# Reshaping a minibinder against cyclic pyranopterin monophosphate synthase

The starting design was an 89-residue minibinder that laid two helices and their connecting loop against a helix and a neighboring strand of its target, cyclic pyranopterin monophosphate synthase. All structures and changes in binding described here were computed, not measured.

Target sequence: MVDVSGKPATQRRALAEGLVTMNAAAFAAVQDSSKGSGKGNVLSTAELAGVMAAKRTAELIPLCHPLPLTQVNVRLEPEPEWNRVRVRASVSALAPTGVEMEALTAVSAAALTVYDMCKALDRAIRIGGIRLLEKSGGRSGDYRADNDAGPAGEIA

Starting design: GMSVREKIFRAGLKFFNTLDTGTPGEQELIDLLIELRSANKKEQKKIIKKMLKLLKKSGITSEEQKEVDERLKEILKDDFGDDDFDDDD

The predicted pose of the binder on its target:
């Protein structure tokens, strides 16, 4: 078996996502805070948490080594039709290993932050659907997750 | 459109992206981004000035950091008017 350790650094990218589903009251509060009224912004706070977590993945995931990330982009998009927030994290690095764990960790921490900030309004918030969507770079080739049947959270 | 608070947050988060974990000033930048969430306009202006001071102390060594510097100065000029010169030093 060919040992791939010691490979040179190459451009690595990963995209991950997750969903935070809540009741209508909590979701309304998320949208109100994102419009700049009142104190605290749920989405921007969760975005910050996601970026922090990506940078600290080696501290959380025991078999991950620290990687010099070149970009971390965390986006949270409210989906009013489903009273949920879709979290996506895109991570890039010039590294000898992939950055999928950094992307997944970013999504997880952002989702937990939404939970924490909204839990007073909904005791039954659900975090789910955490998965890798895409990765590219490295010698093992690219990956892209299969699409679900149907749009936005529907199953055919 | 994007609110002034969101413009500042975007620039500050881009700055944070450029810092290695454990870099001096990293925690101060995180604290500023948290403060920004509830900052009034006067406080927002002060936060921009603190971010610029921190960027200057950390060194402007990358293109991304140069873009942050320019963007924060642009926000200060456009959204807060003709401001006093920096009194850093």

In the middle of the interface, binder residues F9, L13, F16, I30 and L33 covered a nonpolar patch formed by target L48, V51 and M52. At one end, binder R37 met target T45; at the other, the binder's loop and E26 met target K55 and R56. Each variant was made from, and compared with, the best design so far, called the template.

## The polar rim

The first variant changed R to K at position 10 and N to Q at position 17, both in the binder's first helix. R10 had formed a salt bridge with target E47, while N17 had hydrogen-bonded to target K55 and the backbone of V72. As modeled, the pair appeared to impair binding. K10 found no stable partner, Q17 reached target E47 and V51 while holding V72, and the binder shifted. Both changes preserved chemical character, so side-chain length and shape probably mattered.

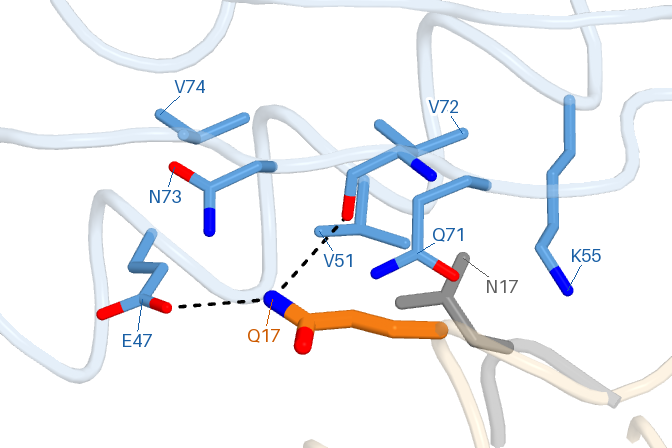
N to Q at position 17, with the old side chain in gray, the new one in orange, and target residues including E47, V51 and V72 in blue. Each close-up shows one of several predicted models, with close polar atoms joined by dashes; the description keeps to bonds found in a majority of the models.

The next variant changed N to G at position 17 and R to K at position 37. N17 had rested against target V72, and R37, in the second helix, had leaned on and hydrogen-bonded to target T45. These changes severely compromised predicted affinity. G17 made a backbone hydrogen bond with V72 and K37 still bonded to T45, but neither retained the close packing. Glycine's flexibility may also have destabilized the helix.

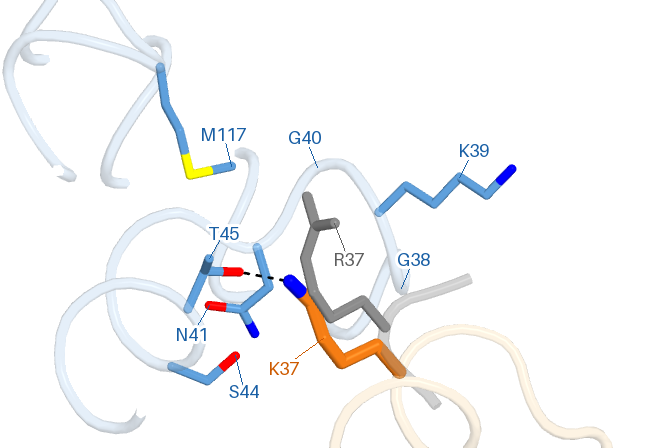
R to K at position 37, near target N41, S44 and T45.

N to G at position 17 was then paired with E to A at position 26, where the binder's second helix had formed a salt bridge with target R56. The prediction was much weaker binding. The binder could not be placed reliably, so no contacts were available to explain the loss, although both variants with G17 had now fared very poorly.

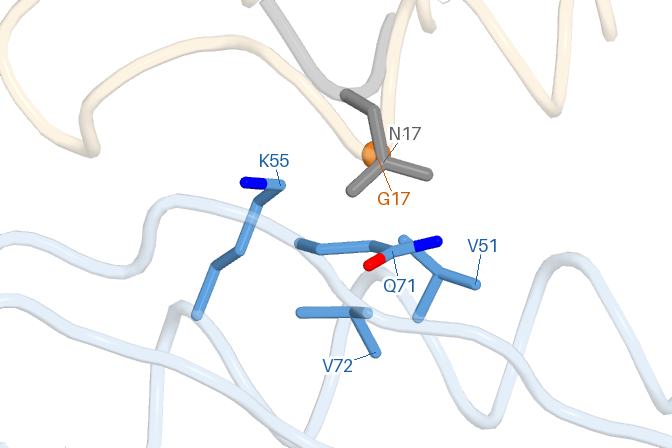
N to G at position 17, near target V51, K55, Q71 and V72.

Another variant changed R to V at position 10 and R to M at position 37, replacing the partners of target E47 and T45. Its predicted affinity decreased, and the starting design remained the template. V10 made no lasting contact, while M37 lay against target S44 and T45 without a hydrogen bond. Nonpolar side chains were probably poor substitutes beside these charged and hydroxyl groups.

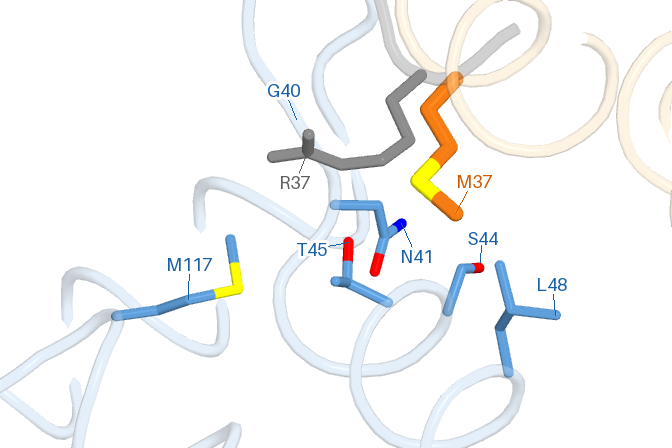
R to M at position 37, near target S44, T45 and L48.

## The ends of the target helix

The next changes were T to V at position 21 and R to Q at position 37. T21, in the binder's loop, had hydrogen-bonded to the backbone of target K55, and R37 to target T45. With both changes present, modeled binding appeared enhanced, and this variant became the template. V21 nestled against target K55 and R56, and Q37 bonded to the backbone of target N41, although binder N17 lost its bond to K55 and its packing against V72. Lysine and arginine have hydrocarbon stems beneath their charged tips, which may have suited valine, but either change could have supplied the gain.

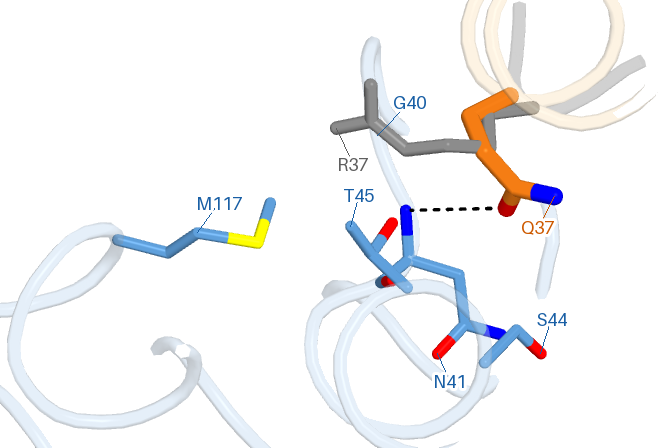
R to Q at position 37, near target N41, S44 and T45.

On this template, the first helix received R to F at position 5 and F to L at position 16. R5 had hydrogen-bonded to the backbone of target G36, and F16 had touched target L48, V51, M52 and K55. The resulting binder was predicted to bind better and became the new template. F5 settled against target S44, while L16 kept only the backbone hydrogen bond to K55. Binder F9 gained contact with target E47, and binder Q37 with target S44, while binder N17 lost its bond to V72. A closer fit around S44 may have outweighed the packing lost at position 16, though the changes were not tested separately.

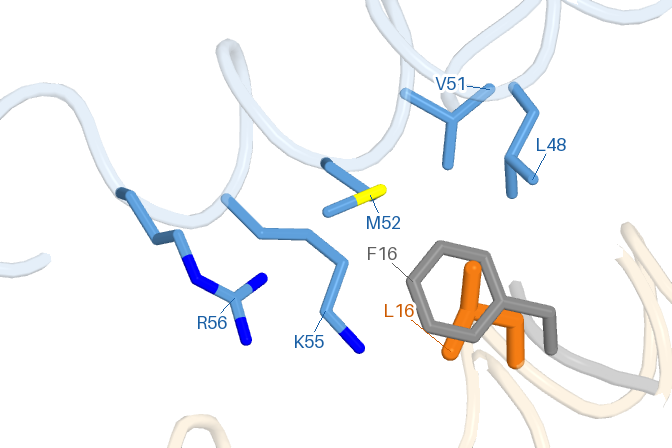
F to L at position 16, near target L48, V51, M52 and K55.

A further variant changed F to L at position 5 and E to Q at position 26. F5 had covered target S44, and E26 by now formed salt bridges with target K55 and R56. In the model, binding appeared greatly impaired. L5 made no steady contact, and Q26 only grazed K55. Glutamine has nearly the shape of glutamate without its charge, so lost electrostatic attraction plausibly compounded the lost aromatic contact.

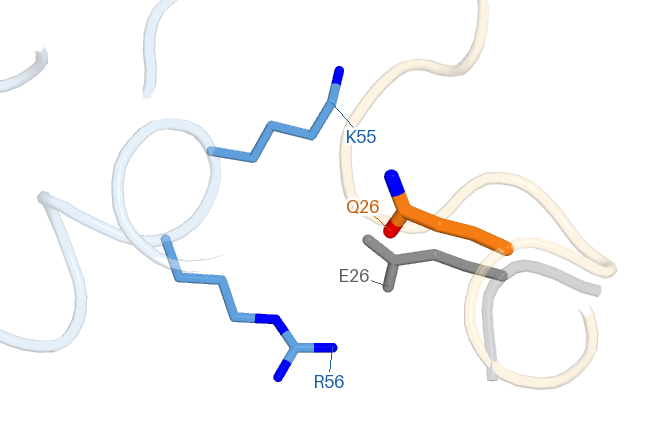
E to Q at position 26, beside target K55 and R56.

F to L at position 5 was also combined with A to I at position 39, a binder loop residue with no regular target contact. This pair compromised predicted affinity. L5 again failed to hold target S44, binder Q37 lost its grip on that serine, and I39 merely brushed target S37. The repeated loss suggested that the ring at position 5 was useful, and the milder decline here was consistent with E26 having kept its charge.

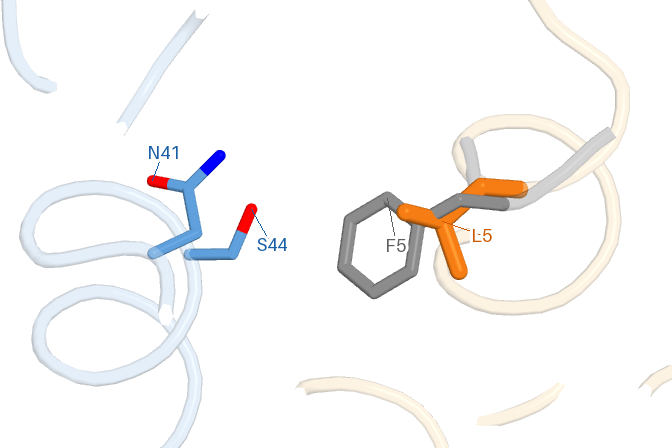
F to L at position 5, near target N41 and S44.

## The strand edge and the nonpolar center

The next variant changed N to F at position 17 and I to A at position 34. In the template, N17 hydrogen-bonded to the backbone of target T70, and I34 only skimmed target L48. The calculation pointed to reduced binding. F17 spread across target K55, L69, Q71 and V72, while A34 remained marginal. Broader contact may not have repaid the lost hydrogen bond, since a phenyl ring cannot satisfy a strand's polar backbone.

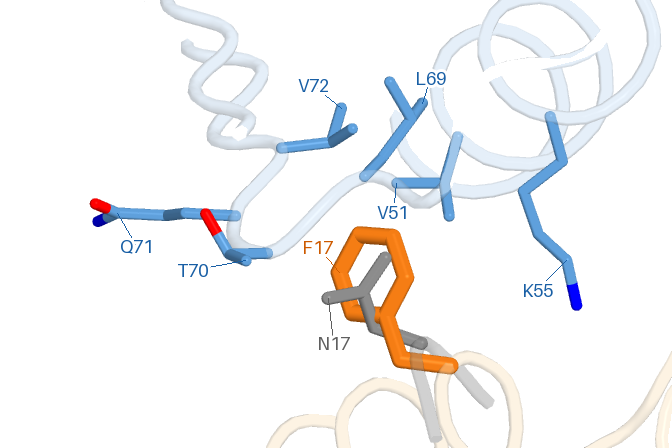
N to F at position 17, near target K55, L69, T70, Q71 and V72.

N to S at position 17 came with L to I at position 33, altering the binder's contacts with target T70 and L48, respectively. This variant's computed affinity fell. S17 made only glancing contacts, and although I33 still met L48, binder F9 no longer did. Serine may have been too short to bond to the strand, and isoleucine's branching may have disturbed the neighboring fit.

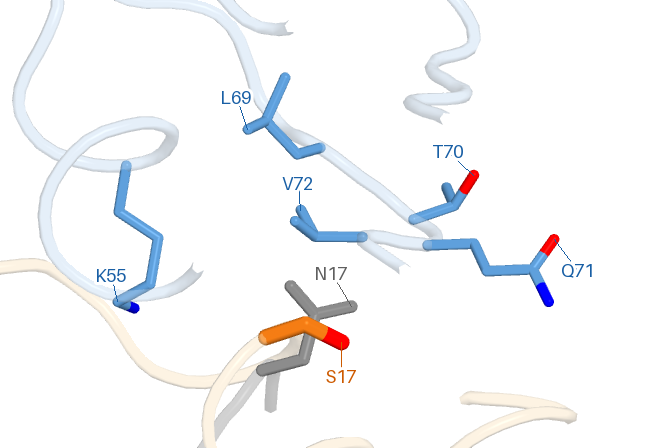
N to S at position 17, near target K55, T70 and V72.

Another variant changed L to W at position 13 and I to N at position 30. L13 had sat against target L48 and V51, and I30 against target M52. With these changes, predicted binding appeared sharply diminished. No dependable arrangement of the complex emerged, leaving the cause uncertain. Tryptophan may have crowded the center, or asparagine may have been too polar for the methionine surface.

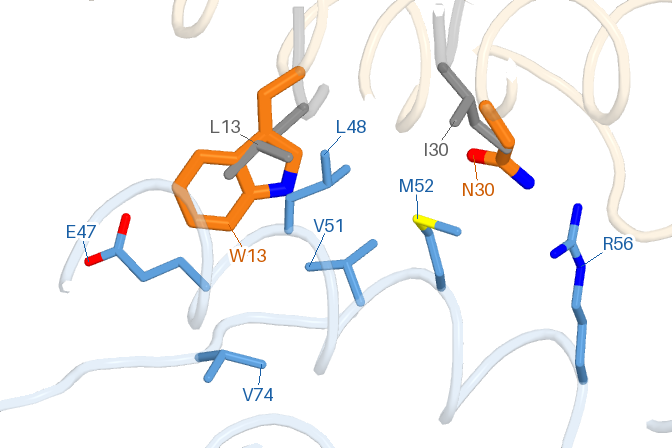
L to W at position 13 and I to N at position 30, near target L48, V51 and M52.

L to P at position 13 and E to T at position 26 replaced the leucine over target L48 and V51 and the acid beside target K55 and R56. This binder was expected to bind far worse. Its position on the target was also unresolved. On general grounds, proline could have disrupted the first helix, and neutral threonine could not have kept the salt bridges.

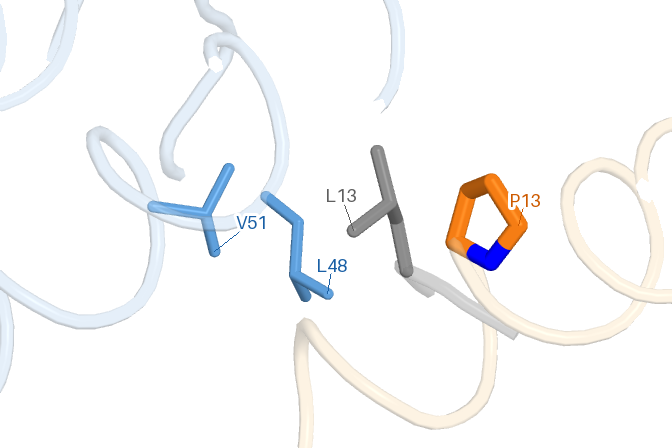
L to P at position 13, beside target L48 and V51.

## The charged flanks

The following variant changed L to I at position 16 and E to D at position 26. L16 had made a backbone hydrogen bond to target K55, and E26 had paired with target K55 and R56. When modeled, these changes appeared to weaken binding. I16 and D26 preserved those interactions, so the contacts did not explain the result. Both new residues favor helices less than those they replaced, which may have contributed.

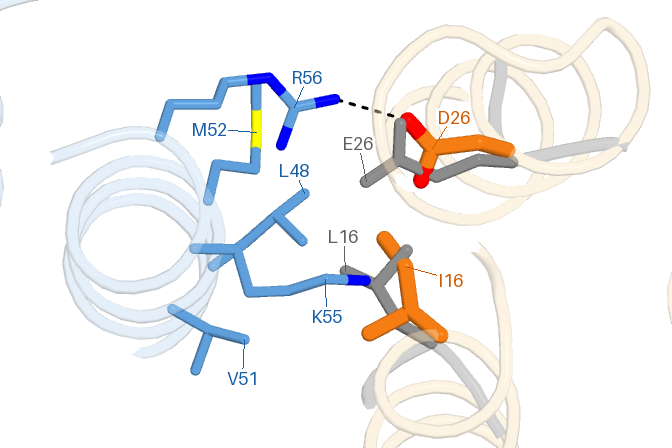
L to I at position 16 and E to D at position 26, near target M52, K55 and R56.

R to W at position 10 was paired with V to M at position 21. R10 had bridged to target E47, though close to the like charge of target R75, and V21 had rested on target K55 and R56. The combination greatly lowered predicted affinity. W10 found no stable contact, whereas M21 kept valine's partners. The missing salt bridge was therefore the likelier cause, although a cost from methionine could not be excluded.

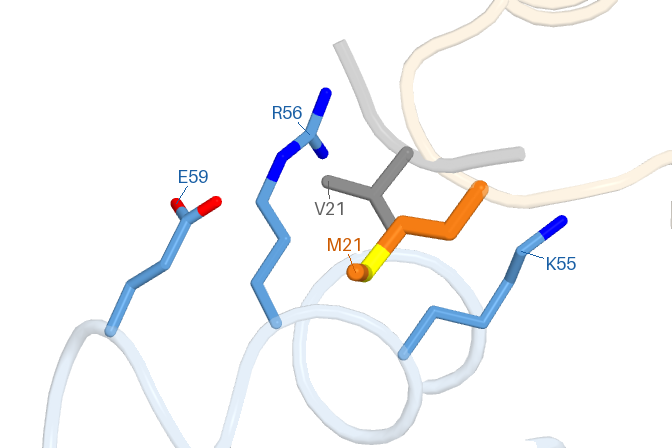
V to M at position 21, near target K55, R56 and E59.

R to D at position 10 and I to M at position 30 replaced the partners of target E47 and M52. The prediction was reduced binding, so the template was kept. M30 retained M52 and also reached target R56, but D10 placed a negative charge near E47. Turning an attraction into a repulsion probably outweighed any added packing.

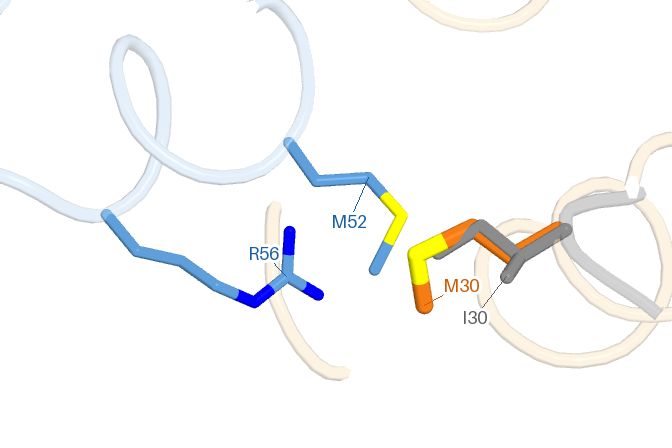
I to M at position 30, beside target M52 and R56.

## The interface as a whole

The best design carried R to F at position 5, F to L at position 16, T to V at position 21 and R to Q at position 37. It was predicted to bind far better than the starting design, and its interface was modeled with confidence.

Final design: GMSVFEKIFRAGLKFLNTLDVGTPGEQELIDLLIELQSANKKEQKKIIKKMLKLLKKSGITSEEQKEVDERLKEILKDDFGDDDFDDDD

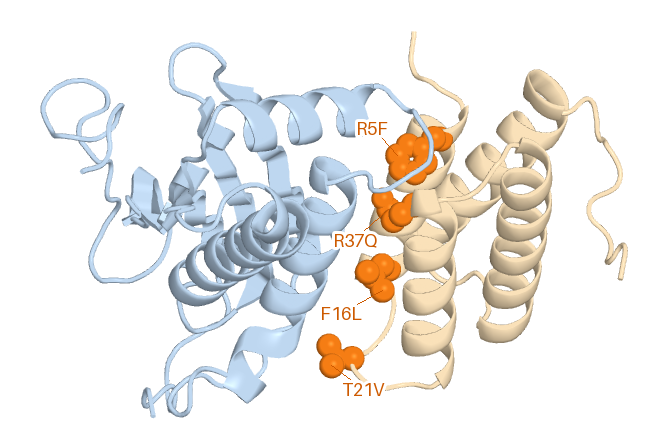
The final complex, with the target in pale blue, the binder in pale orange, and side chains that differ from the start as orange spheres.

Because changes always came in pairs, preferences at single positions remained inferences. The predictions favored a nonpolar center, with binder F9, L13, I30 and L33 covering target L48, V51 and M52. Around target S44 and T45, they favored an aromatic ring at binder position 5 and a neutral, hydrogen-bonding glutamine at 37. Around target K55 and R56, they favored a compact nonpolar residue at binder position 21 and glutamate at 26, supported by backbone hydrogen bonds from binder L16 and L19. Along the rim, they favored keeping binder R10 opposite target E47 and binder N17 against the strand backbone.

The predictions disfavored variants that removed the charge at positions 10 or 26, put glycine or proline in the first helix, or brought bulky and polar residues into the center. Even variants with conservative replacements lost ground, suggesting that this target called for side chains matched in length and shape as well as in chemistry.